Side-chain choices for a minibinder against an Actinomycetes HTH marR-type domain-containing protein

Target sequence: MTVGPLDQSAGYLLKRAATALRTAMDTALRPLDLTVPQYSCLEVLSQRPGLSNAELARAVFVTRQSMNLVLRGLQDRGLVTRPATAPQGRALPSTLTPAGRAQLRAASGLVREVQDRMLAPFSEAGRERLVHDLAACADALTPGE

Starting minibinder, 63 residues: SEEERKERIRRALEALAEAVFAEKVKKGKISPSLGKAYLRALKELASEGFFENARKLIERVAQ

Predicted starting complex, target first:
Amino acid sequence: MTVGPLDQSAGYLLKRAATALRTAMDTALRPLDLTVPQYSCLEVLSQRPGLSNAELARAVFVTRQSMNLVLRGLQDRGLVTRPATAPQGRALPSTLTPAGRAQLRAASGLVREVQDRMLAPFSEAGRERLVHDLAACADALTPGE
Amino acid sequence: SEEERKERIRRALEALAEAVFAEKVKKGKISPSLGKAYLRALKELASEGFFENARKLIERVAQ
Repeated sequence: MTVGPLDQSAGYLLKRAATALRTAMDTALRPLDLTVPQYSCLEVLSQRPGLSNAELARAVFVTRQSMNLVLRGLQDRGLVTRPATAPQGRALPSTLTPAGRAQLRAASGLVREVQDRMLAPFSEAGRERLVHDLAACADALTPGE
Repeated sequence: SEEERKERIRRALEALAEAVFAEKVKKGKISPSLGKAYLRALKELASEGFFENARKLIERVAQ
């Protein structure tokens, strides 16, 4: 039993596309001295304020340990603020600083350029279908709600 | 004034970025669309007064 020819395998092509996207984003973001996980963290914090570090780690696709390192690096650069632990021991959410918001806006333009190049072969309808189908693939493999 | 000084710095950084990024595009080191995106990124940083970050962006693209 085989997955058939690799150039006809959805799993192989998905991996290839994701790898190419990651490489293009790394290259585009390098002059801002941002890694893809750092950029993703800034973007998620902007769109979904109040997430715990565990929720951030899931949204950025890294371990909780890796997310803590990402946040520390961003904090050291003045891009996020990590408030002190509340008296009950609960960690307070990280937030963007003004420098973090400016860096995110700069980085978002670069990420958009990469995404526009990736999606250039598609019509608007084709892009909507792609988004829908990728979400459906992920949902089909996610353990029960 | 301090505002006039910041505006001079902003304009100088934008002019430098235009020259540096255009040269990289001309040499085929980055695409025209990426060159435009870097210039927009530069303007975001400079307009918010983050001049050191803007200068570093220029330097790193120039490498």

The target is an HTH marR-type domain-containing protein from Actinomycetes, possibly just one domain of it. The site is mostly helical and joins two stretches of the target, one around A28, P31 and L32, the other running through A99, A102, R105, A106, L110 and E113. All structures and binding changes here are computed from predicted interfaces, not measured.

In the starting design, the binder's second helix lies along this surface. Its S33, L34 and A37 meet target E113, Y38 reaches target A28, P31 and L110, A41 and L45 cover target A106, and E44 and E48 form salt bridges with target R105. Binder F50, in the following loop, rests against target P98, A99 and A102, while L57, R60 and V61 of the third helix gather around target P31. Each trial modifies the working design, meaning the best one so far.

1. S31Y raises predicted affinity. Serine at this binder loop position only grazes target E113, whereas tyrosine reaches target R117 and lies against it. An aromatic ring offers a broad surface for an arginine side chain, so the added contact is a likely source of the gain. Y31 enters the working design.

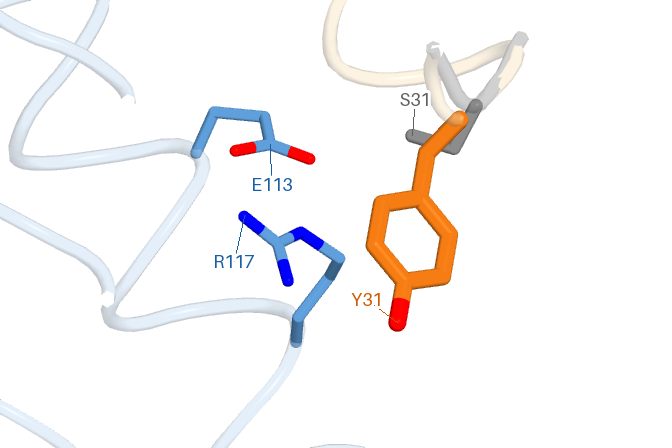
S31Y near target E113 and R117, with the old side chain in gray, the new one in orange and target residues in blue. The close-ups each come from a single predicted structure, whose polar contacts are dashed; the text counts only contacts that most of the models share.

2. With A19K/F50Y, predicted affinity rises. Binder position 19, in the first helix, has no stable contact with the target as either residue. In the loop, Y50 keeps the ring against target A99 and A102 and adds a hydrogen bond to the A99 backbone. Meanwhile, binder E44 loses its packing against target R105, and L45 against target A102. The new hydrogen bond is a plausible explanation, although a contribution from K19 cannot be excluded. Both substitutions are carried forward.

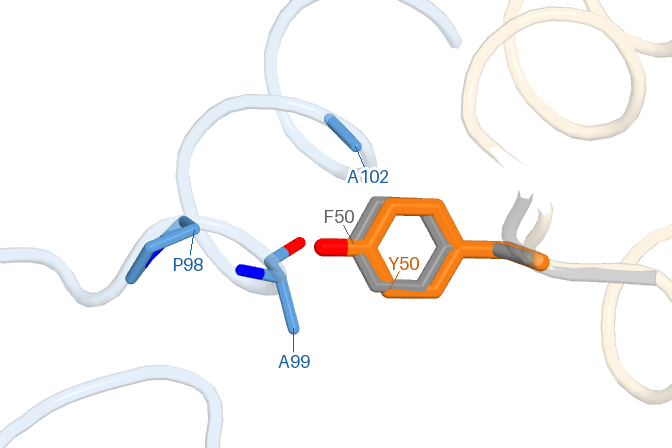
F50Y beside target P98, A99 and A102.

3. The reversion Y31S lowers predicted affinity. The contact with target R117 disappears, leaving serine just brushing target E113. Binder E44 and E48 pick up packing against target R105 and A102, respectively, but this evidently does not compensate. The result supports the value of the ring beside R117, and Y31 stays.

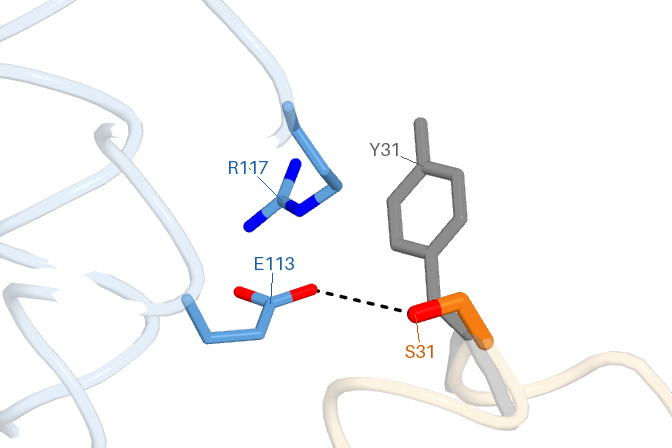
Y31S with target E113 and R117.

4. Under L34T/K56L, predicted affinity falls sharply. Binder T34 retains the backbone hydrogen bond to target E113 and adds another hydrogen bond to it, but loses the packing that leucine supplies. Position 56, in the third helix, hardly reaches target P31 before or after. A polar contact may be a poor exchange for leucine's nonpolar surface, though losing the lysine could also matter. Neither substitution is kept.

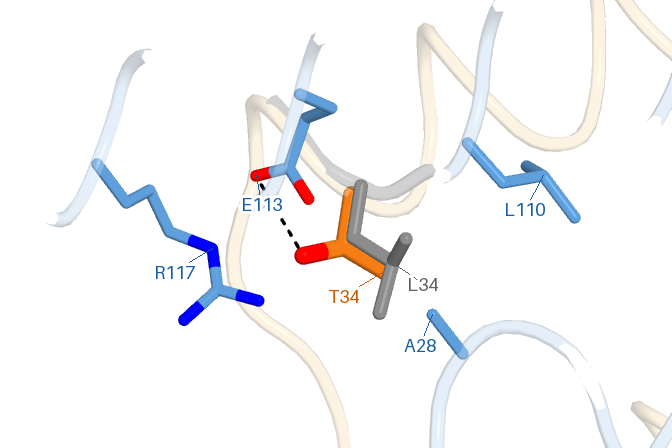
L34T among target A28, L110, E113 and R117.

5. L45E/E48S brings a large fall in predicted affinity. Binder L45 sits against target A106, while glutamate there only skims target L32, Q103 and A106. At position 48, serine hydrogen-bonds to target R105 in place of the salt bridge, and binder E44 regains packing on that arginine. Putting a charge in a mostly nonpolar spot and removing a charge pair could both be costly. The working design is unchanged.

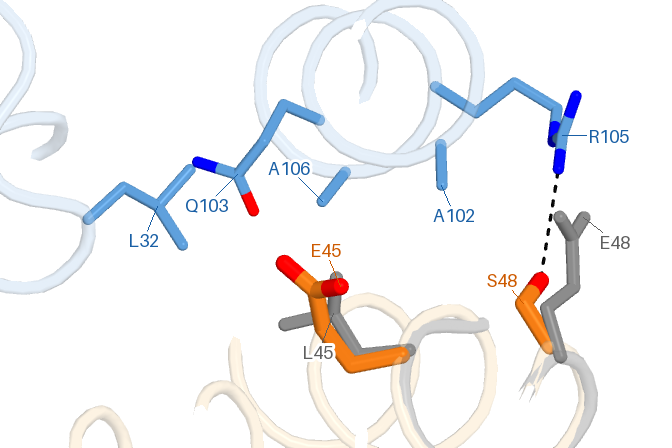
L45E/E48S with target L32, A102, Q103, R105 and A106.

6. Y38N/E48K sends predicted affinity steeply down. The variant cannot be placed reliably on the target, so only the old contacts offer clues. Binder Y38 lies against target P31 and L110 and hydrogen-bonds to the A28 backbone, a span that asparagine is probably too short to cover. Lysine at 48 would put a positive charge where glutamate pairs with target R105. Either could be damaging, and the pair is dropped.

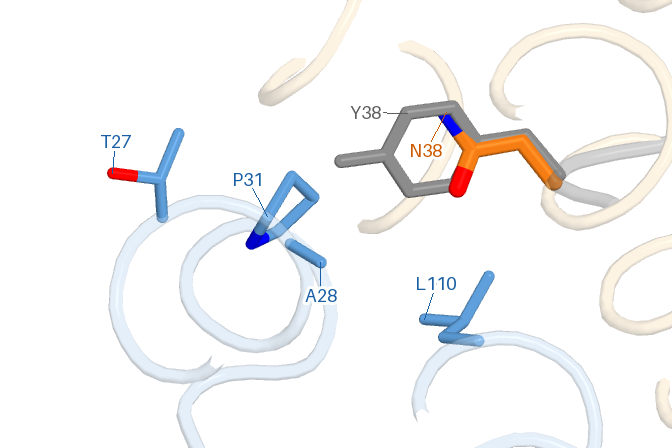
Y38N, overlaid on the working design's pose, with target T27, A28, P31 and L110.

7. For L34Y/R60L, predicted affinity falls a long way, and the binding arrangement is again uncertain. In the working design, L34 fits against target E113, while R60 touches target P31 and hydrogen-bonds to its backbone. Tyrosine may be too bulky at 34, and a leucine side chain cannot donate that hydrogen bond, but the effects cannot be separated. L34 and R60 remain.

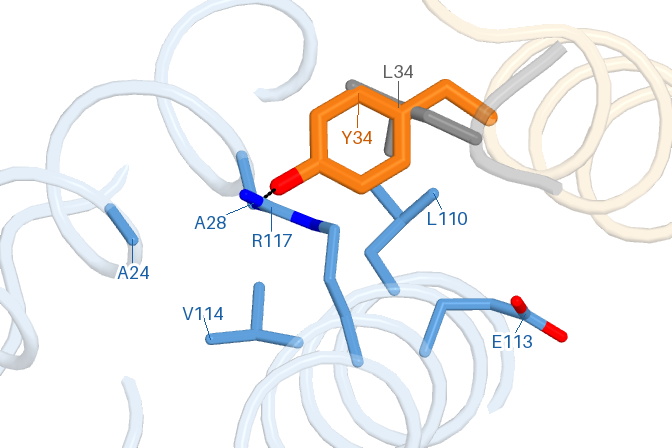
L34Y amid target A24, A28, L110, E113, V114 and R117.

8. S33Y alone causes a large fall in predicted affinity. Tyrosine contacts target E113, V114 and R117, but gives up serine's hydrogen bond to E113. Its neighbors change too: binder Y31 loses target R117, and L34 loses both its packing and its backbone hydrogen bond to E113. New contacts form, with L34 against target A28, Y38 bonded to the target T27 backbone and binder R40 paired with E113. The ring seems to displace a favorable arrangement that these additions cannot replace, and S33 is retained.

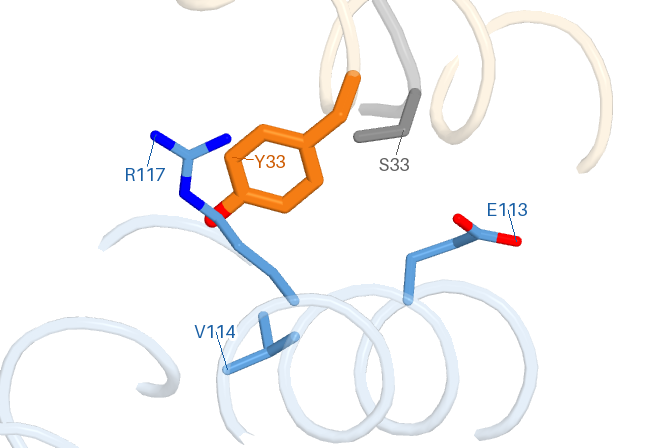
S33Y next to target E113, V114 and R117.

9. With L34V/Y50R, predicted affinity drops heavily. Binder V34 still touches target E113, but the backbone hydrogen bond is gone. R50 makes only glancing contact with target L79, A99, A102 and Q103, losing tyrosine's packing and hydrogen bond. Binder A37, E44 and E48 gain packing against target L110, R105 and A102, respectively. The losses at both ends of the second helix probably outweigh these gains, and both substitutions are discarded.

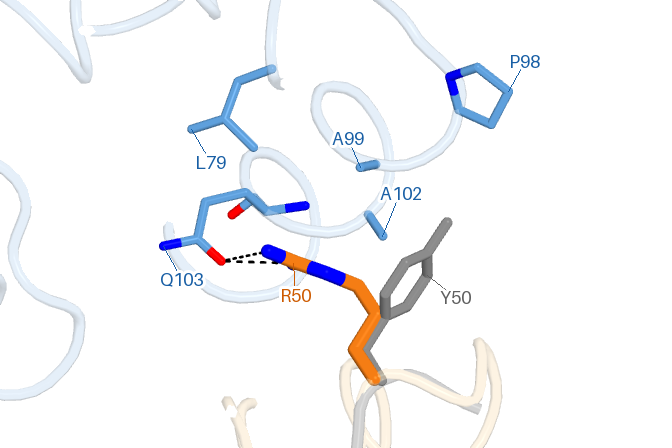
Y50R with target L79, P98, A99, A102 and Q103.

10. A37I lowers predicted affinity greatly. Binder A37 lies against target E113, and the isoleucine variant yields no dependable model of the complex. A reasonable inference is that the helix approaches the target too closely here to admit a larger, branched side chain. Alanine also favors a helix more than isoleucine does. The working design keeps A37.

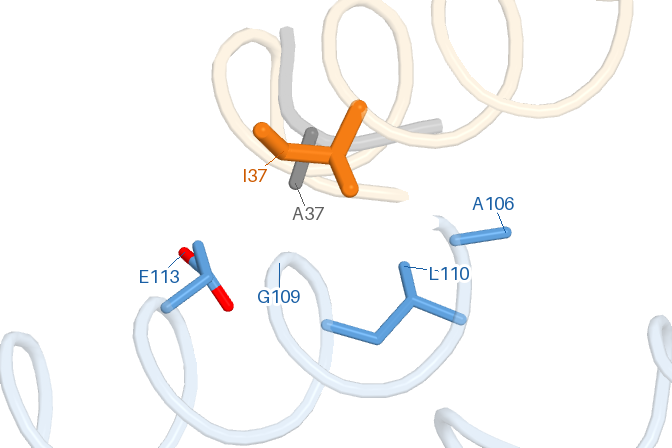
A37I facing target A106, G109, L110 and E113.

11. After Y31P/V61Y, predicted affinity is far lower. Both positions keep their partners, with binder P31 against target R117 and binder Y61 against target P31. Binder R60 loses its hydrogen bond to the target P31 backbone while gaining contact with target D33, and L45 regains target A102. Proline may constrain the loop unfavorably, or the larger residue at 61 may disturb R60, but the contacts do not settle it. Neither is adopted.

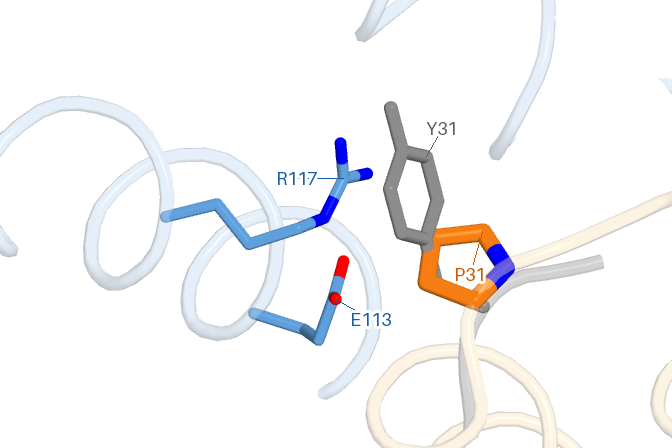
Y31P alongside target E113 and R117.

12. Y38M makes predicted affinity fall. Methionine preserves the packing against target P31 and L110 but lacks the hydrogen bond to the target A28 backbone. Binder A37 gains contact with target L110, and R60 with target D33. The cost could come from the missing bond or from swapping a rigid ring for a flexible chain that fills the space differently. Y38 stays.

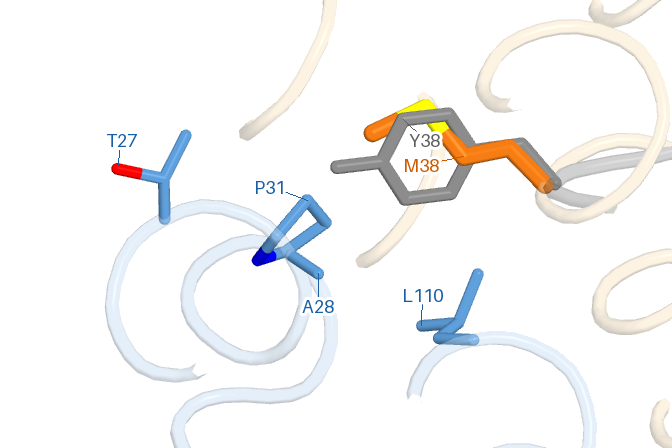
Y38M with target T27, A28, P31 and L110.

13. E44L leaves predicted affinity about level. In the working design, E44 has only marginal contact with target R105, and leucine settles against that residue. Arginine's hydrocarbon stem can accommodate a nonpolar neighbor, so the charge at binder position 44 appears dispensable. The extra packing brings no clear benefit, however, and the substitution is not carried forward.

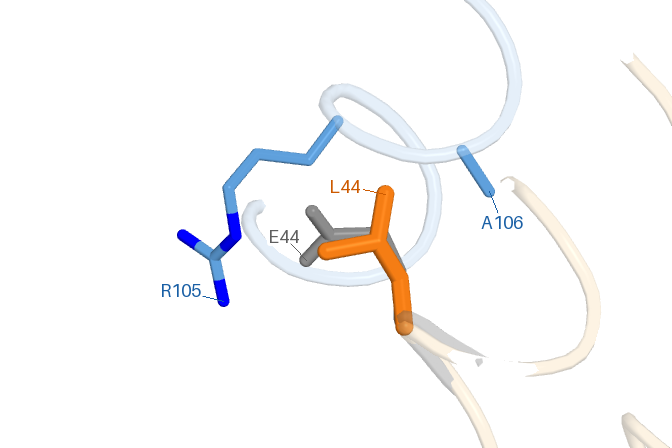
E44L beside target R105 and A106.

14. E44I/L57M produces a rise in predicted affinity. Binder I44 rests against target R105, M57 keeps leucine's contacts with target P31 and L32, and R60 gains contact with target D33. Since leucine at 44 also reaches R105 without a gain, that contact alone is an incomplete explanation. Isoleucine's shape, a better fit by flexible methionine, or both may be responsible. Both join the working design.

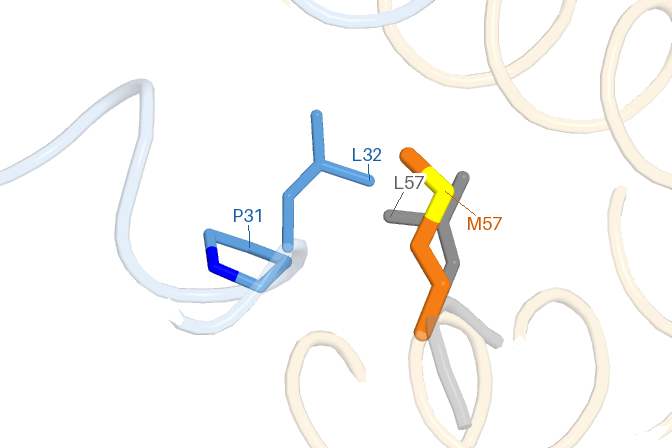
L57M against target P31 and L32.

15. With Y31F/Y50S, predicted affinity falls steeply. Binder F31 still lies against target R117, whereas S50 has no lasting target contact, abandoning the ring's place on A99 and A102. Binder I44 adds contact with target A106, and E48 with A102. Loss of the ring at 50 is the likelier cause, though removal of the hydroxyl at 31 is not tested alone. Both tyrosines remain.

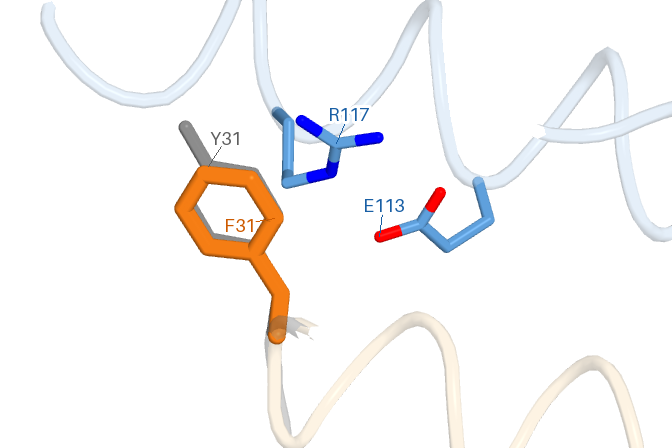
Y31F near target E113 and R117.

16. Y38L/I44V holds predicted affinity roughly steady. Binder L38 maintains contact with target P31 and L110, but loses both the packing and the hydrogen bond at target A28. V44 touches target A106 as well as R105. Leucine may fit position 38 better than methionine does, or valine may offset a loss there; either way, the A28 hydrogen bond does not look indispensable. The working design stays as it is.

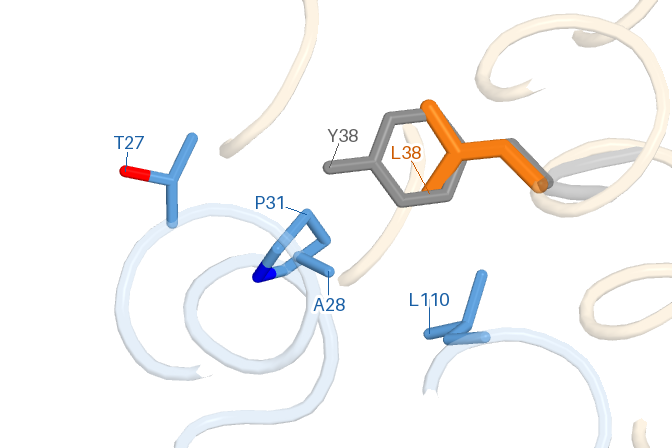
Y38L among target T27, A28, P31 and L110.

The best design overall comes from trial 14 and carries A19K/S31Y/E44I/F50Y/L57M. Its predicted affinity is far above that of the starting design, and its interface is modelled with confidence.

Final sequence: SEEERKERIRRALEALAEKVFAEKVKKGKIYPSLGKAYLRALKILASEGYFENARKMIERVAQ

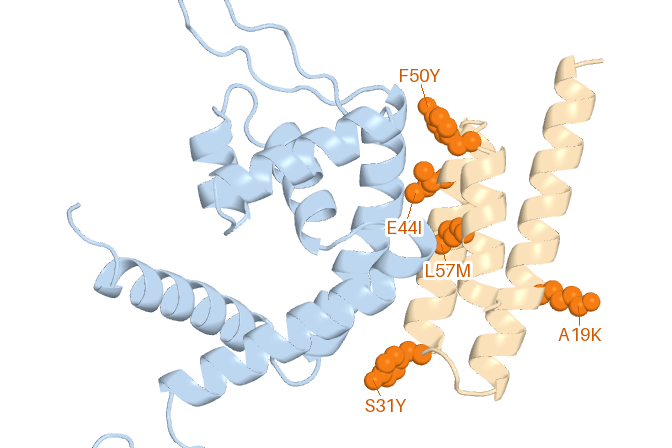
The whole final complex, with the target in pale blue, the binder in pale orange and side chains that differ from the start as orange spheres.

Around target E113 and R117, the predictions favor tyrosine at binder position 31 to lie against the arginine, followed by a close fit around the glutamate: a small hydrogen-bonding serine at 33, leucine at 34 with its backbone bond intact, and alanine at 37. Across the middle they favor nonpolar surface, with A41 and L45 on target A106 and Y38 spanning target A28, P31 and L110. Leucine at 38 is tolerated in combination with V44.

At target R105, the favored design keeps a salt bridge from binder E48, while position 44 accepts an aliphatic side chain. Position 50 appears to need an aromatic ring over target A99 and A102; that packing persists in the final model, although the hydrogen bond seen in trial 2 does not. Binder M57 and V61 supply nonpolar contact around target P31, and R60 bonds to its backbone.

The predictions argue most directly against bulky replacements at binder positions 33 and 37, serine at 31 and methionine at 38. With less certainty, because the evidence comes from paired substitutions, they also disfavor replacing L34, placing a charge at 45, giving up the acid at 48 and removing the ring at 50.